The target was a predicted transcriptional regulator from Vibrionaceae.

Target sequence: MLITSPRQLAIYLRDERKHENLSQAKVAAPVGLKQDTISKFEVNPETTRIQTLFRILSSLNLEMHIVQKGESIYSKVDDDGEEKW

Starting minibinder sequence: MYAALLLTRKGEPSPPSARNPMRITPEEFLAAVRAALGGPIPEEDVTIAHVLEALRRTPAEEFFRFLRRAKRRLAQ

Folding the sequences together gives this model.
């Protein structure tokens, strides 16, 4: 799933947690986090430390990749960066 | 042209629409983000907001150069 904002990231990960029927505590415990840490991430992800995000991903069995958006940006005519290509 | 975050389940292939997906360890990613921001931010203090700032202000080619350099430095 391609993520473009902190809000979108939080929504996606909450939905993954709920899809697997996991409580916030169940996500937090295996990776040494408090339930409150998960709660704060889901409410306000932009202030969450990135190392916390990595632990959440690990608990949900997800990997993060960094990709180039060339084809997505390439196919849109209203991109603000259109001159790069 | 800018980089983006792609999340996949372990063991699943990346979607075909994502070009040149690169697997990144947390250490490699943090090194690249810190390099892109240009300040002495301790690793433990990097937030999701810092990451988004780095990705927003850094062209993808430059960010991937930082990632490749981090991978070389962290390899044995």
């Amino acid at each position: 799933m391609l993520i473009t904002s902190p809000r979108q990231l939080a929504i996606y990960l909450r939905d993954e947690r709920k899809h697997e029927n996991l409580s916030q505590a169940k996500v937090a415990a295996p990776v040494g986090l408090k339930q409150d840490t998960i709660s704060k991430f889901e409410v306000n992800p932009e202030t969450t430390r990135i190392q916390t995000l990595f632990r959440i991903l690990s608990s949900l069995n997800l990997e993060m990749h960094i990709v180039q958006k060339g084809e997505s940006i390439y196919s849109k005519v209203d991109d603000d960066g259109e001159e790069k290509w | 042209m800018y980089a983006a975050l792609l999340l996949t389940r372990k063991g699943e292939p990346s979607p075909p629409s994502a070009r040149n997906p690169m697997r990144i360890t947390p250490e490699e990613f943090l090194a690249a983000v810190r390099a892109a921001l240009g300040g002495p931010i301790p690793e433990e203090d990097v937030t999701i907001a810092h990451v988004l700032e780095a990705l927003r202000r850094t062209p993808a080619e430059e960010f991937f150069r930082f990632l490749r350099r981090a991978k070389r430095r962290l390899a044995q």

All structures and outcomes below were computed, and none was measured in a lab.

## Mutant 1: Met1 to Asp

Met1, in the binder's N-terminal loop, rested against target Gln68. The verdict on Met1 to Asp was unchanged predicted binding, so the starting design remained the template, the best design so far. The aspartate only grazed target Gln68 and Lys69, suggesting that the methionine's packing had contributed little.

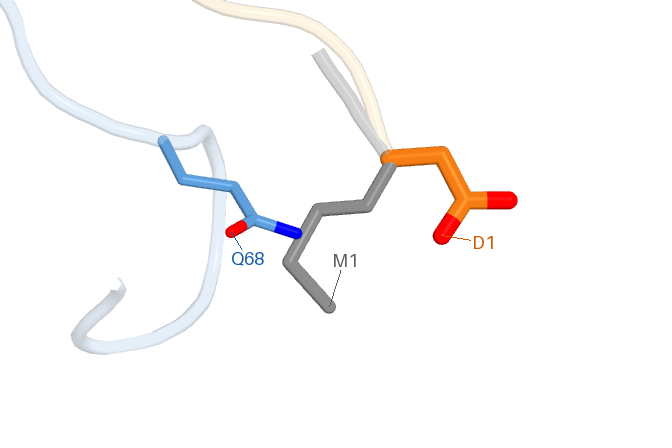
Met1 to Asp beside target Gln68, with the old binder laid onto the new pose, the old side chain gray, the new one orange and the target blue. Only one of the repeated predictions is pictured each time, with dashes for its possible hydrogen bonds; only those that persist from model to model count as bonds in the text.

## Mutant 2: Met22 to Ser and Phe29 to Val

Binder loop residue Met22 had no lasting target contact, while Phe29 in helix 1 lay against target Phe54, Met64 and Ile66. Computationally, the double mutant bound comparably to the template and was set aside. Ser22 brushed target His65, and Val29 reached only Phe54. Elsewhere, binder Met1 met target Lys69 and binder Leu55 met target Ile66, which may have offset the loss of the ring.

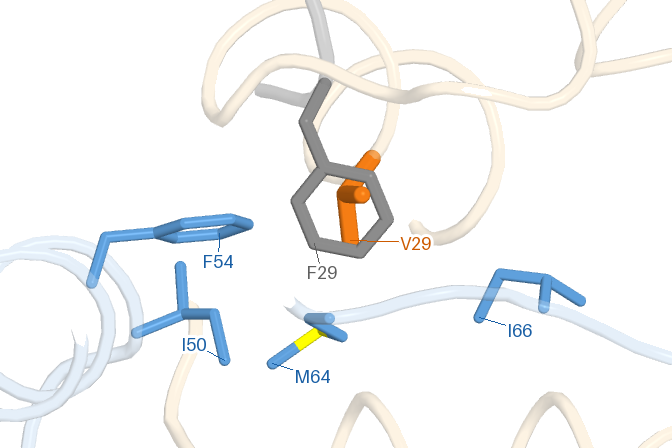
Phe29 to Val, with target Ile50, Phe54, Met64 and Ile66.

## Mutant 3: Leu30 to Val

Leu30 in binder helix 1 touched target Ile50 and Gln51. The replacement had no appreciable effect on predicted binding, and the template stood. The shorter valine kept only Ile50, but binder Pro26 picked up target Gln51 and binder Ile24 reached target Phe54, while binder Val46 left Ile50. The packing seemed to have been redistributed without net benefit.

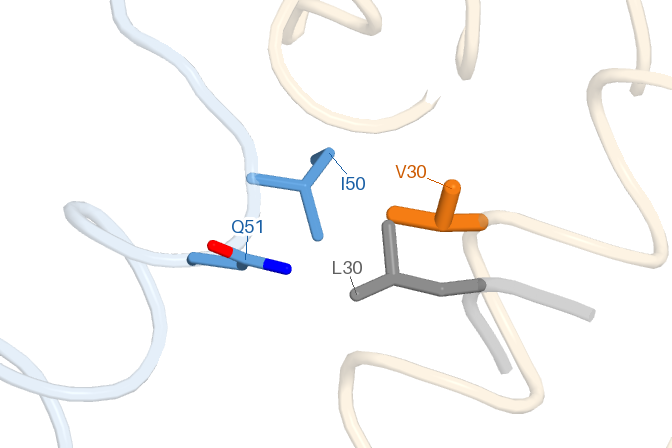
Leu30 to Val, with target Ile50 and Gln51.

## Mutant 4: Leu7 to Val

On the binder's strand, Leu7 made a backbone hydrogen bond with target Met1 and nestled among Ile3, Tyr12, Leu57 and Met64. The valine mutant brought no predicted gain or loss and was not kept. It retained the bond and the contacts with target Ile3 and Tyr12, trading Leu57 and Met64 for Leu62, while binder Leu5 added packing against Ile3. This hydrophobic patch apparently accepted either aliphatic side chain.

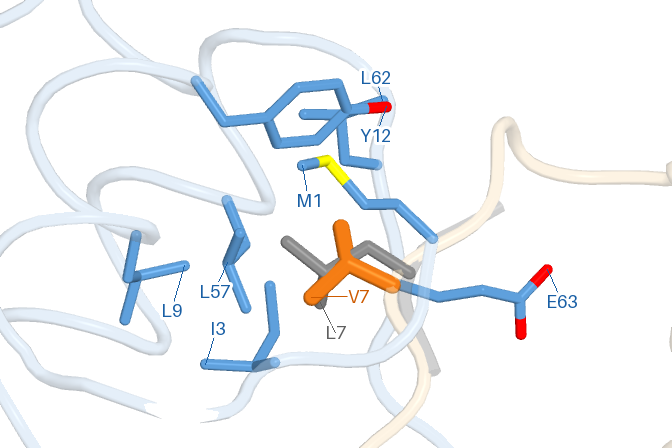
Leu7 to Val, with target Met1, Ile3, Tyr12, Leu57 and Leu62 among the residues shown.

## Mutant 5: Ile48 to Tyr

Ile48 in binder helix 2 contacted target Pro6, Leu9, Phe41, Thr48 and Leu53, and shared a backbone hydrogen bond with Thr48. Engineered into the template, tyrosine preserved modelled binding but was not adopted. It kept the bond and lay against target Pro6, Leu9, Pro45, Glu46 and Ile50. The larger ring probably exchanged one set of contacts for another of similar worth.

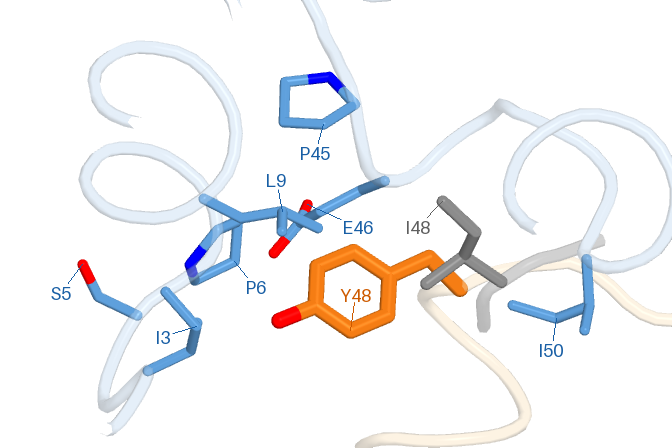
Ile48 to Tyr, with target residues including Pro6, Leu9, Pro45, Glu46 and Ile50.

## Mutant 6: Arg23 to Glu

Arg23, in a binder loop, formed a salt bridge with target Glu63. The verdict on this charge reversal was unchanged predicted binding, and arginine stayed. Glu23 found no stable partner on the target. The bridge was probably worth little, as is common when water competes for charged groups.

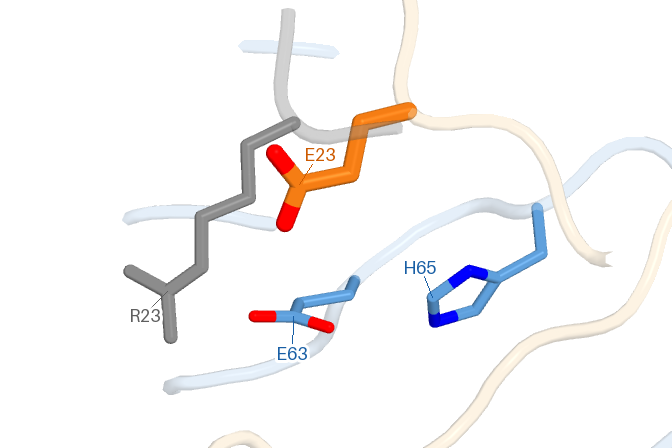
Arg23 to Glu, with target Glu63 and His65.

## Mutant 7: Thr8 to Tyr and Leu30 to His

Binder strand residue Thr8 paired its backbone with target Glu63 and both touched and hydrogen-bonded to His65. Binder Leu30 leaned on target Ile50 and Gln51. Computationally, the binder carrying both replacements bound much like the template, which was retained.

Tyr8 kept the threonine's interactions and added packing and another hydrogen bond to target Glu63, whereas His30 only skimmed Ile50. New contacts elsewhere included a backbone bond from binder Arg19 to target Gln68. These gains may have balanced the loss of leucine's packing, or neither change may have mattered much.

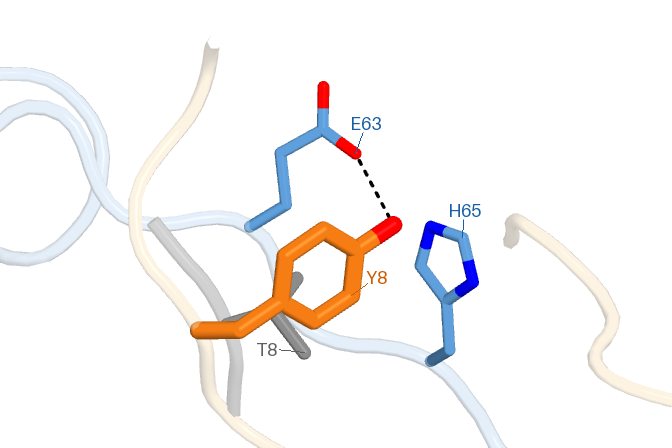
Thr8 to Tyr, with target Glu63 and His65.

## Mutant 8: Phe64 to Ile

Phe64 in binder helix 3 covered target Ile66, Val67 and Gln68. The predicted effect of isoleucine on binding was null, leaving the template as it was. Ile64 made no persistent contact with the target, so the ring's packing appeared dispensable.

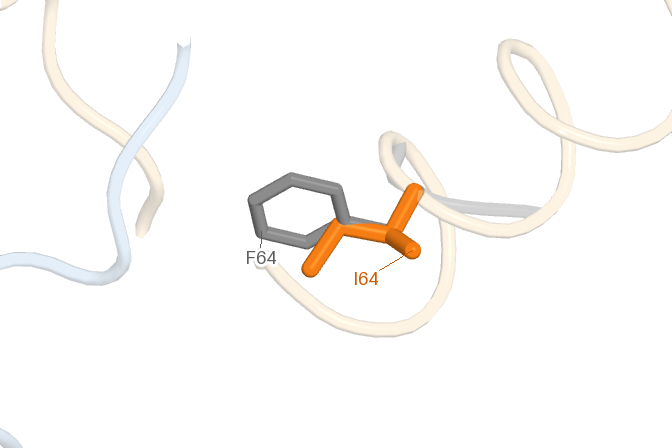
Phe64 to Ile, with the old binder laid onto the new pose and no target residue near enough to draw.

## Mutant 9: Leu6 to Lys

Leu6 on the binder's strand touched target Met1 and Val67 and paired its backbone with His65. The lysine mutant was neither better nor worse in predicted binding and was not carried forward. Lys6 kept the pairing and the Val67 contact, and met target Leu2 in place of Met1. Its long hydrocarbon stem plausibly stood in for leucine.

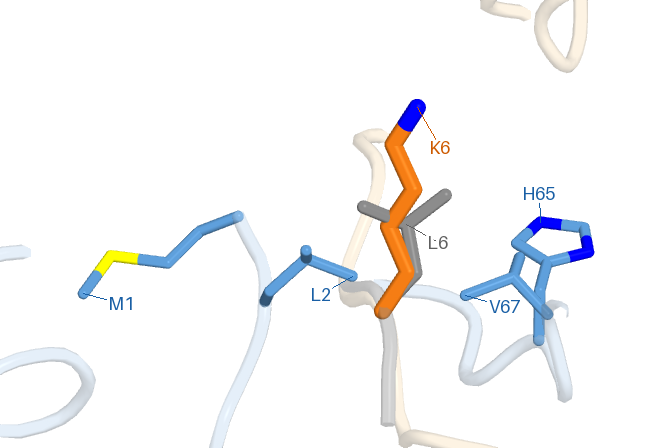
Leu6 to Lys, with target Met1, Leu2, His65 and Val67.

## Mutant 10: Ile24 to Val and Leu52 to Phe

Binder loop residue Ile24 touched target Ile66, and Leu52 in helix 2 sat against target Ser5 and Pro6. Engineered into the template, the pair tightened predicted binding, and this mutant became the new template.

Val24 kept Ile66 and added both packing and a backbone hydrogen bond with target Met64. Phe52 spread across target Ile3, Thr4, Ser5 and Pro6. Binder Leu7 lost its backbone bond to target Met1 but reached Leu13, and binder Pro21 and Arg23 settled against target His65 and Glu63, respectively. A better-seated loop, broader aromatic coverage or both could explain the gain, since neither replacement was tested alone.

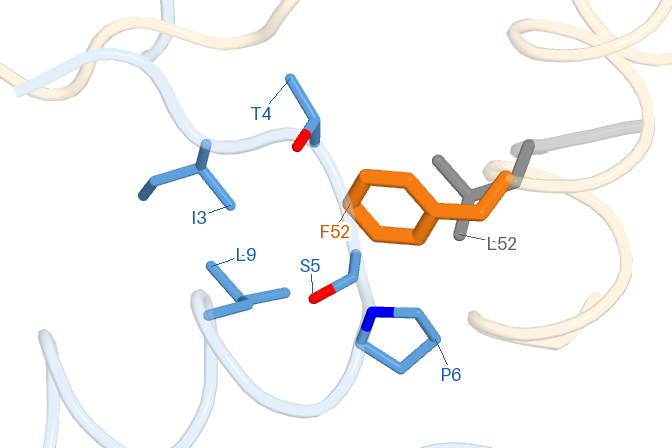
Leu52 to Phe, with target Ile3, Thr4, Ser5, Pro6 and Leu9.

## Mutant 11: Phe64 to Leu

In the new template, Phe64 of helix 3 still lay over target Ile66, Val67 and Gln68. The verdict on leucine was unchanged computed binding, so phenylalanine remained. Leu64 held on to Ile66 and Gln68 but lost Val67. As with isoleucine earlier, the result suggested that little depended on this ring.

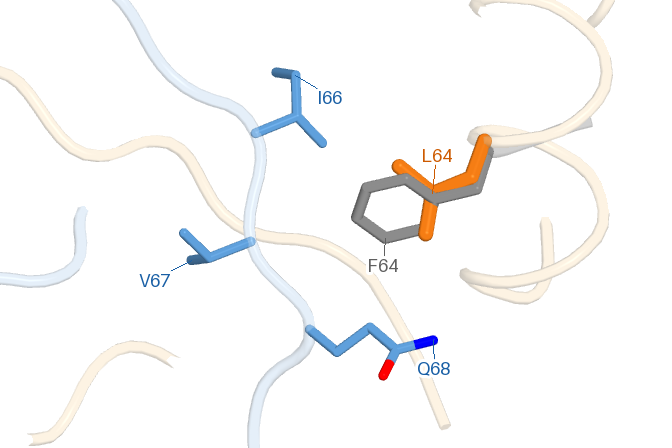
Phe64 to Leu, with target Ile66, Val67 and Gln68.

## Mutant 12: Arg19 to Lys

Binder loop residue Arg19 made only glancing contact with target Val67 and Gln68. Computationally, the lysine mutant bound on a par with the template and was passed over. Lys19 made similarly faint contact with target Ser72 and Tyr74. Exchanging two positive side chains at such a loosely engaged position probably altered little.

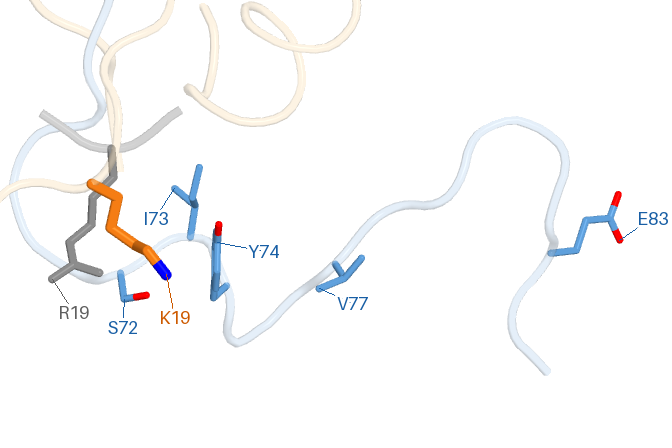
Arg19 to Lys, with target Ser72, Ile73, Tyr74, Val77 and Glu83.

## Mutant 13: Phe29 to Leu

Phe29 in binder helix 1 now contacted target Ile50, Phe54, Met64 and Ile66. The predicted effect of leucine on binding was favorable, and the mutant took over as the template.

Leu29 itself touched only Phe54. However, binder Arg19 gained a backbone hydrogen bond with target Gln68, binder Asn20 packed against that same glutamine, and binder Phe52 reached target Leu9. The smaller side chain may have let other parts of the binder settle closer. Valine had also touched only Phe54 without a gain, so shrinking the residue was not always enough. Leucine's shape may have mattered, although valine was tested in an earlier template and alongside Met22 to Ser.

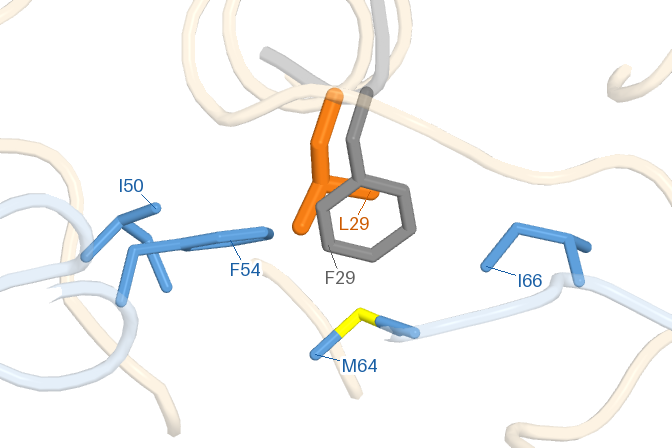
Phe29 to Leu, with target Ile50, Phe54, Met64 and Ile66.

## Mutant 14: Leu5 to Ile

Binder strand residue Leu5 paired its backbone with target Ile3 and rested on Met64. The isoleucine mutant showed no gain and no loss in modelled binding, and leucine was retained. Ile5 preserved both interactions and added packing against Ile3. The two isomers seemed to serve the strand about equally well.

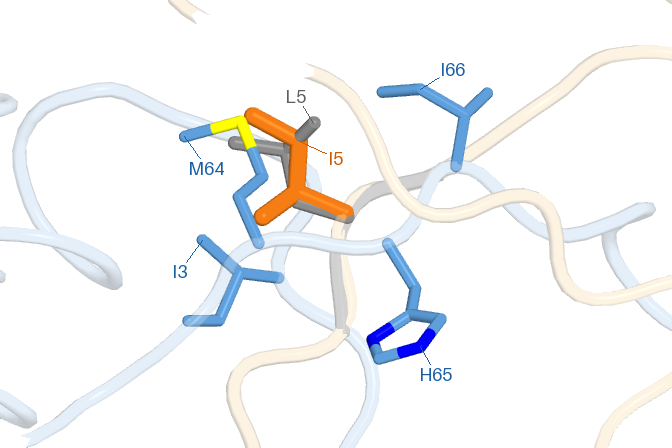
Leu5 to Ile, with target Ile3, Met64, His65 and Ile66.

## Mutant 15: Arg9 to Glu and Ile48 to Val

Arg9 on the binder's strand formed salt bridges with target Glu16 and Glu20. Ile48 in helix 2 sat among target Pro6, Leu9, Phe41, Pro45, Thr48 and Leu53. Built into the template, the two replacements left predicted binding about the same, and neither was kept.

Glu9 lost both bridges and placed its negative charge near target Glu16. Val48 kept the backbone bond to target Thr48 and gained Glu46, but no longer reached Phe41 or Leu53. The contacts did not explain why these apparent losses were tolerated.

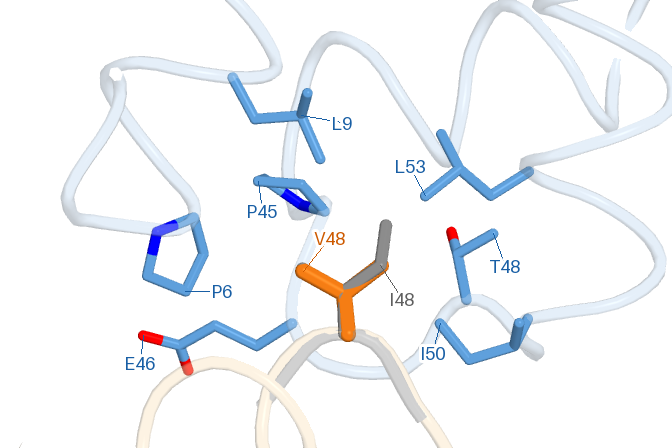
Ile48 to Val, with target Pro6, Leu9, Pro45, Glu46, Thr48, Ile50 and Leu53.

## Mutant 16: Met1 to Ser

At the binder's N-terminus, Met1 now lay against target Gln68 and Gly70. The verdict on serine was improved predicted binding, making this mutant the template. Ser1 hydrogen-bonded to Gln68, while binder Asn20 lost its contact with that residue. Because aspartate had given no gain, albeit in the starting design, the specific hydrogen bond was a likelier cause than polarity or smaller size alone.

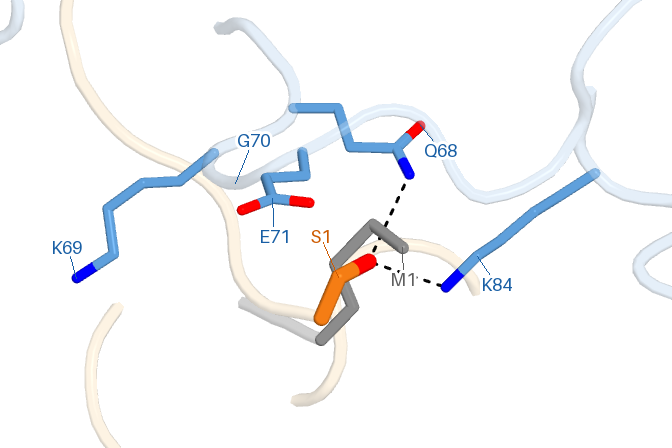
Met1 to Ser, with target Gln68, Lys69, Gly70, Glu71 and Lys84.

## The resulting design

The best design overall carried Met1 to Ser, Ile24 to Val, Phe29 to Leu and Leu52 to Phe. It was predicted to bind far better than the start, and its interface was modelled with confidence.

Final sequence: SYAALLLTRKGEPSPPSARNPMRVTPEELLAAVRAALGGPIPEEDVTIAHVFEALRRTPAEEFFRFLRRAKRRLAQ

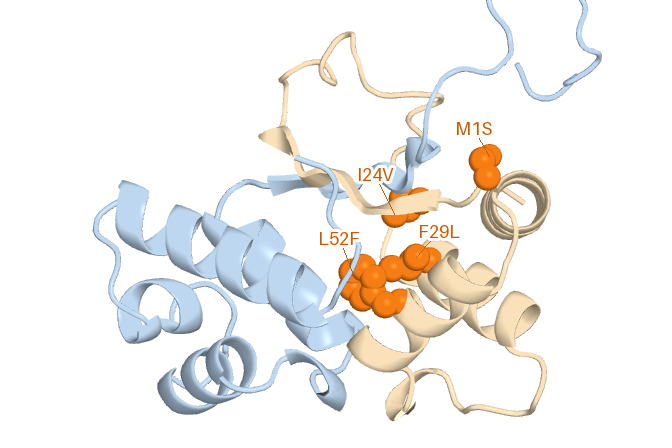
The whole final complex, with the target pale blue, the binder pale orange and the side chains that differ from the start as orange spheres.

## What the target wanted from a binder

The favored models rested on a binder strand, residues 4 to 9, whose backbone paired with target Ile3, Glu63, His65 and Val67. Aliphatic side chains at binder positions 5 and 7 met the neighboring hydrophobic surface. In a second patch, binder residues 46, 48 and 49 made backbone bonds to the target, with position 48 accepting isoleucine, tyrosine or, in a double mutant, valine.

On that framework, the predictions favored serine at binder position 1 to hydrogen-bond with target Gln68, and a mid-sized leucine at 29 against target Phe54. They also favored, as a pair, valine at 24 beside target Met64 and Ile66 and phenylalanine at 52 over the target's N-terminal segment.

No mutant was predicted to bind clearly worse, so the case for avoiding any residue was limited. The predictions argued against restoring the bulkier Met1 or Phe29 to the binder. They gave no reason to put acidic residues at binder positions 1, 9 or 23, or to vary position 64. Nor did they favor judging a side chain by its own contacts alone, since Leu29 touched less of the target than Phe29 and still gave better predicted binding.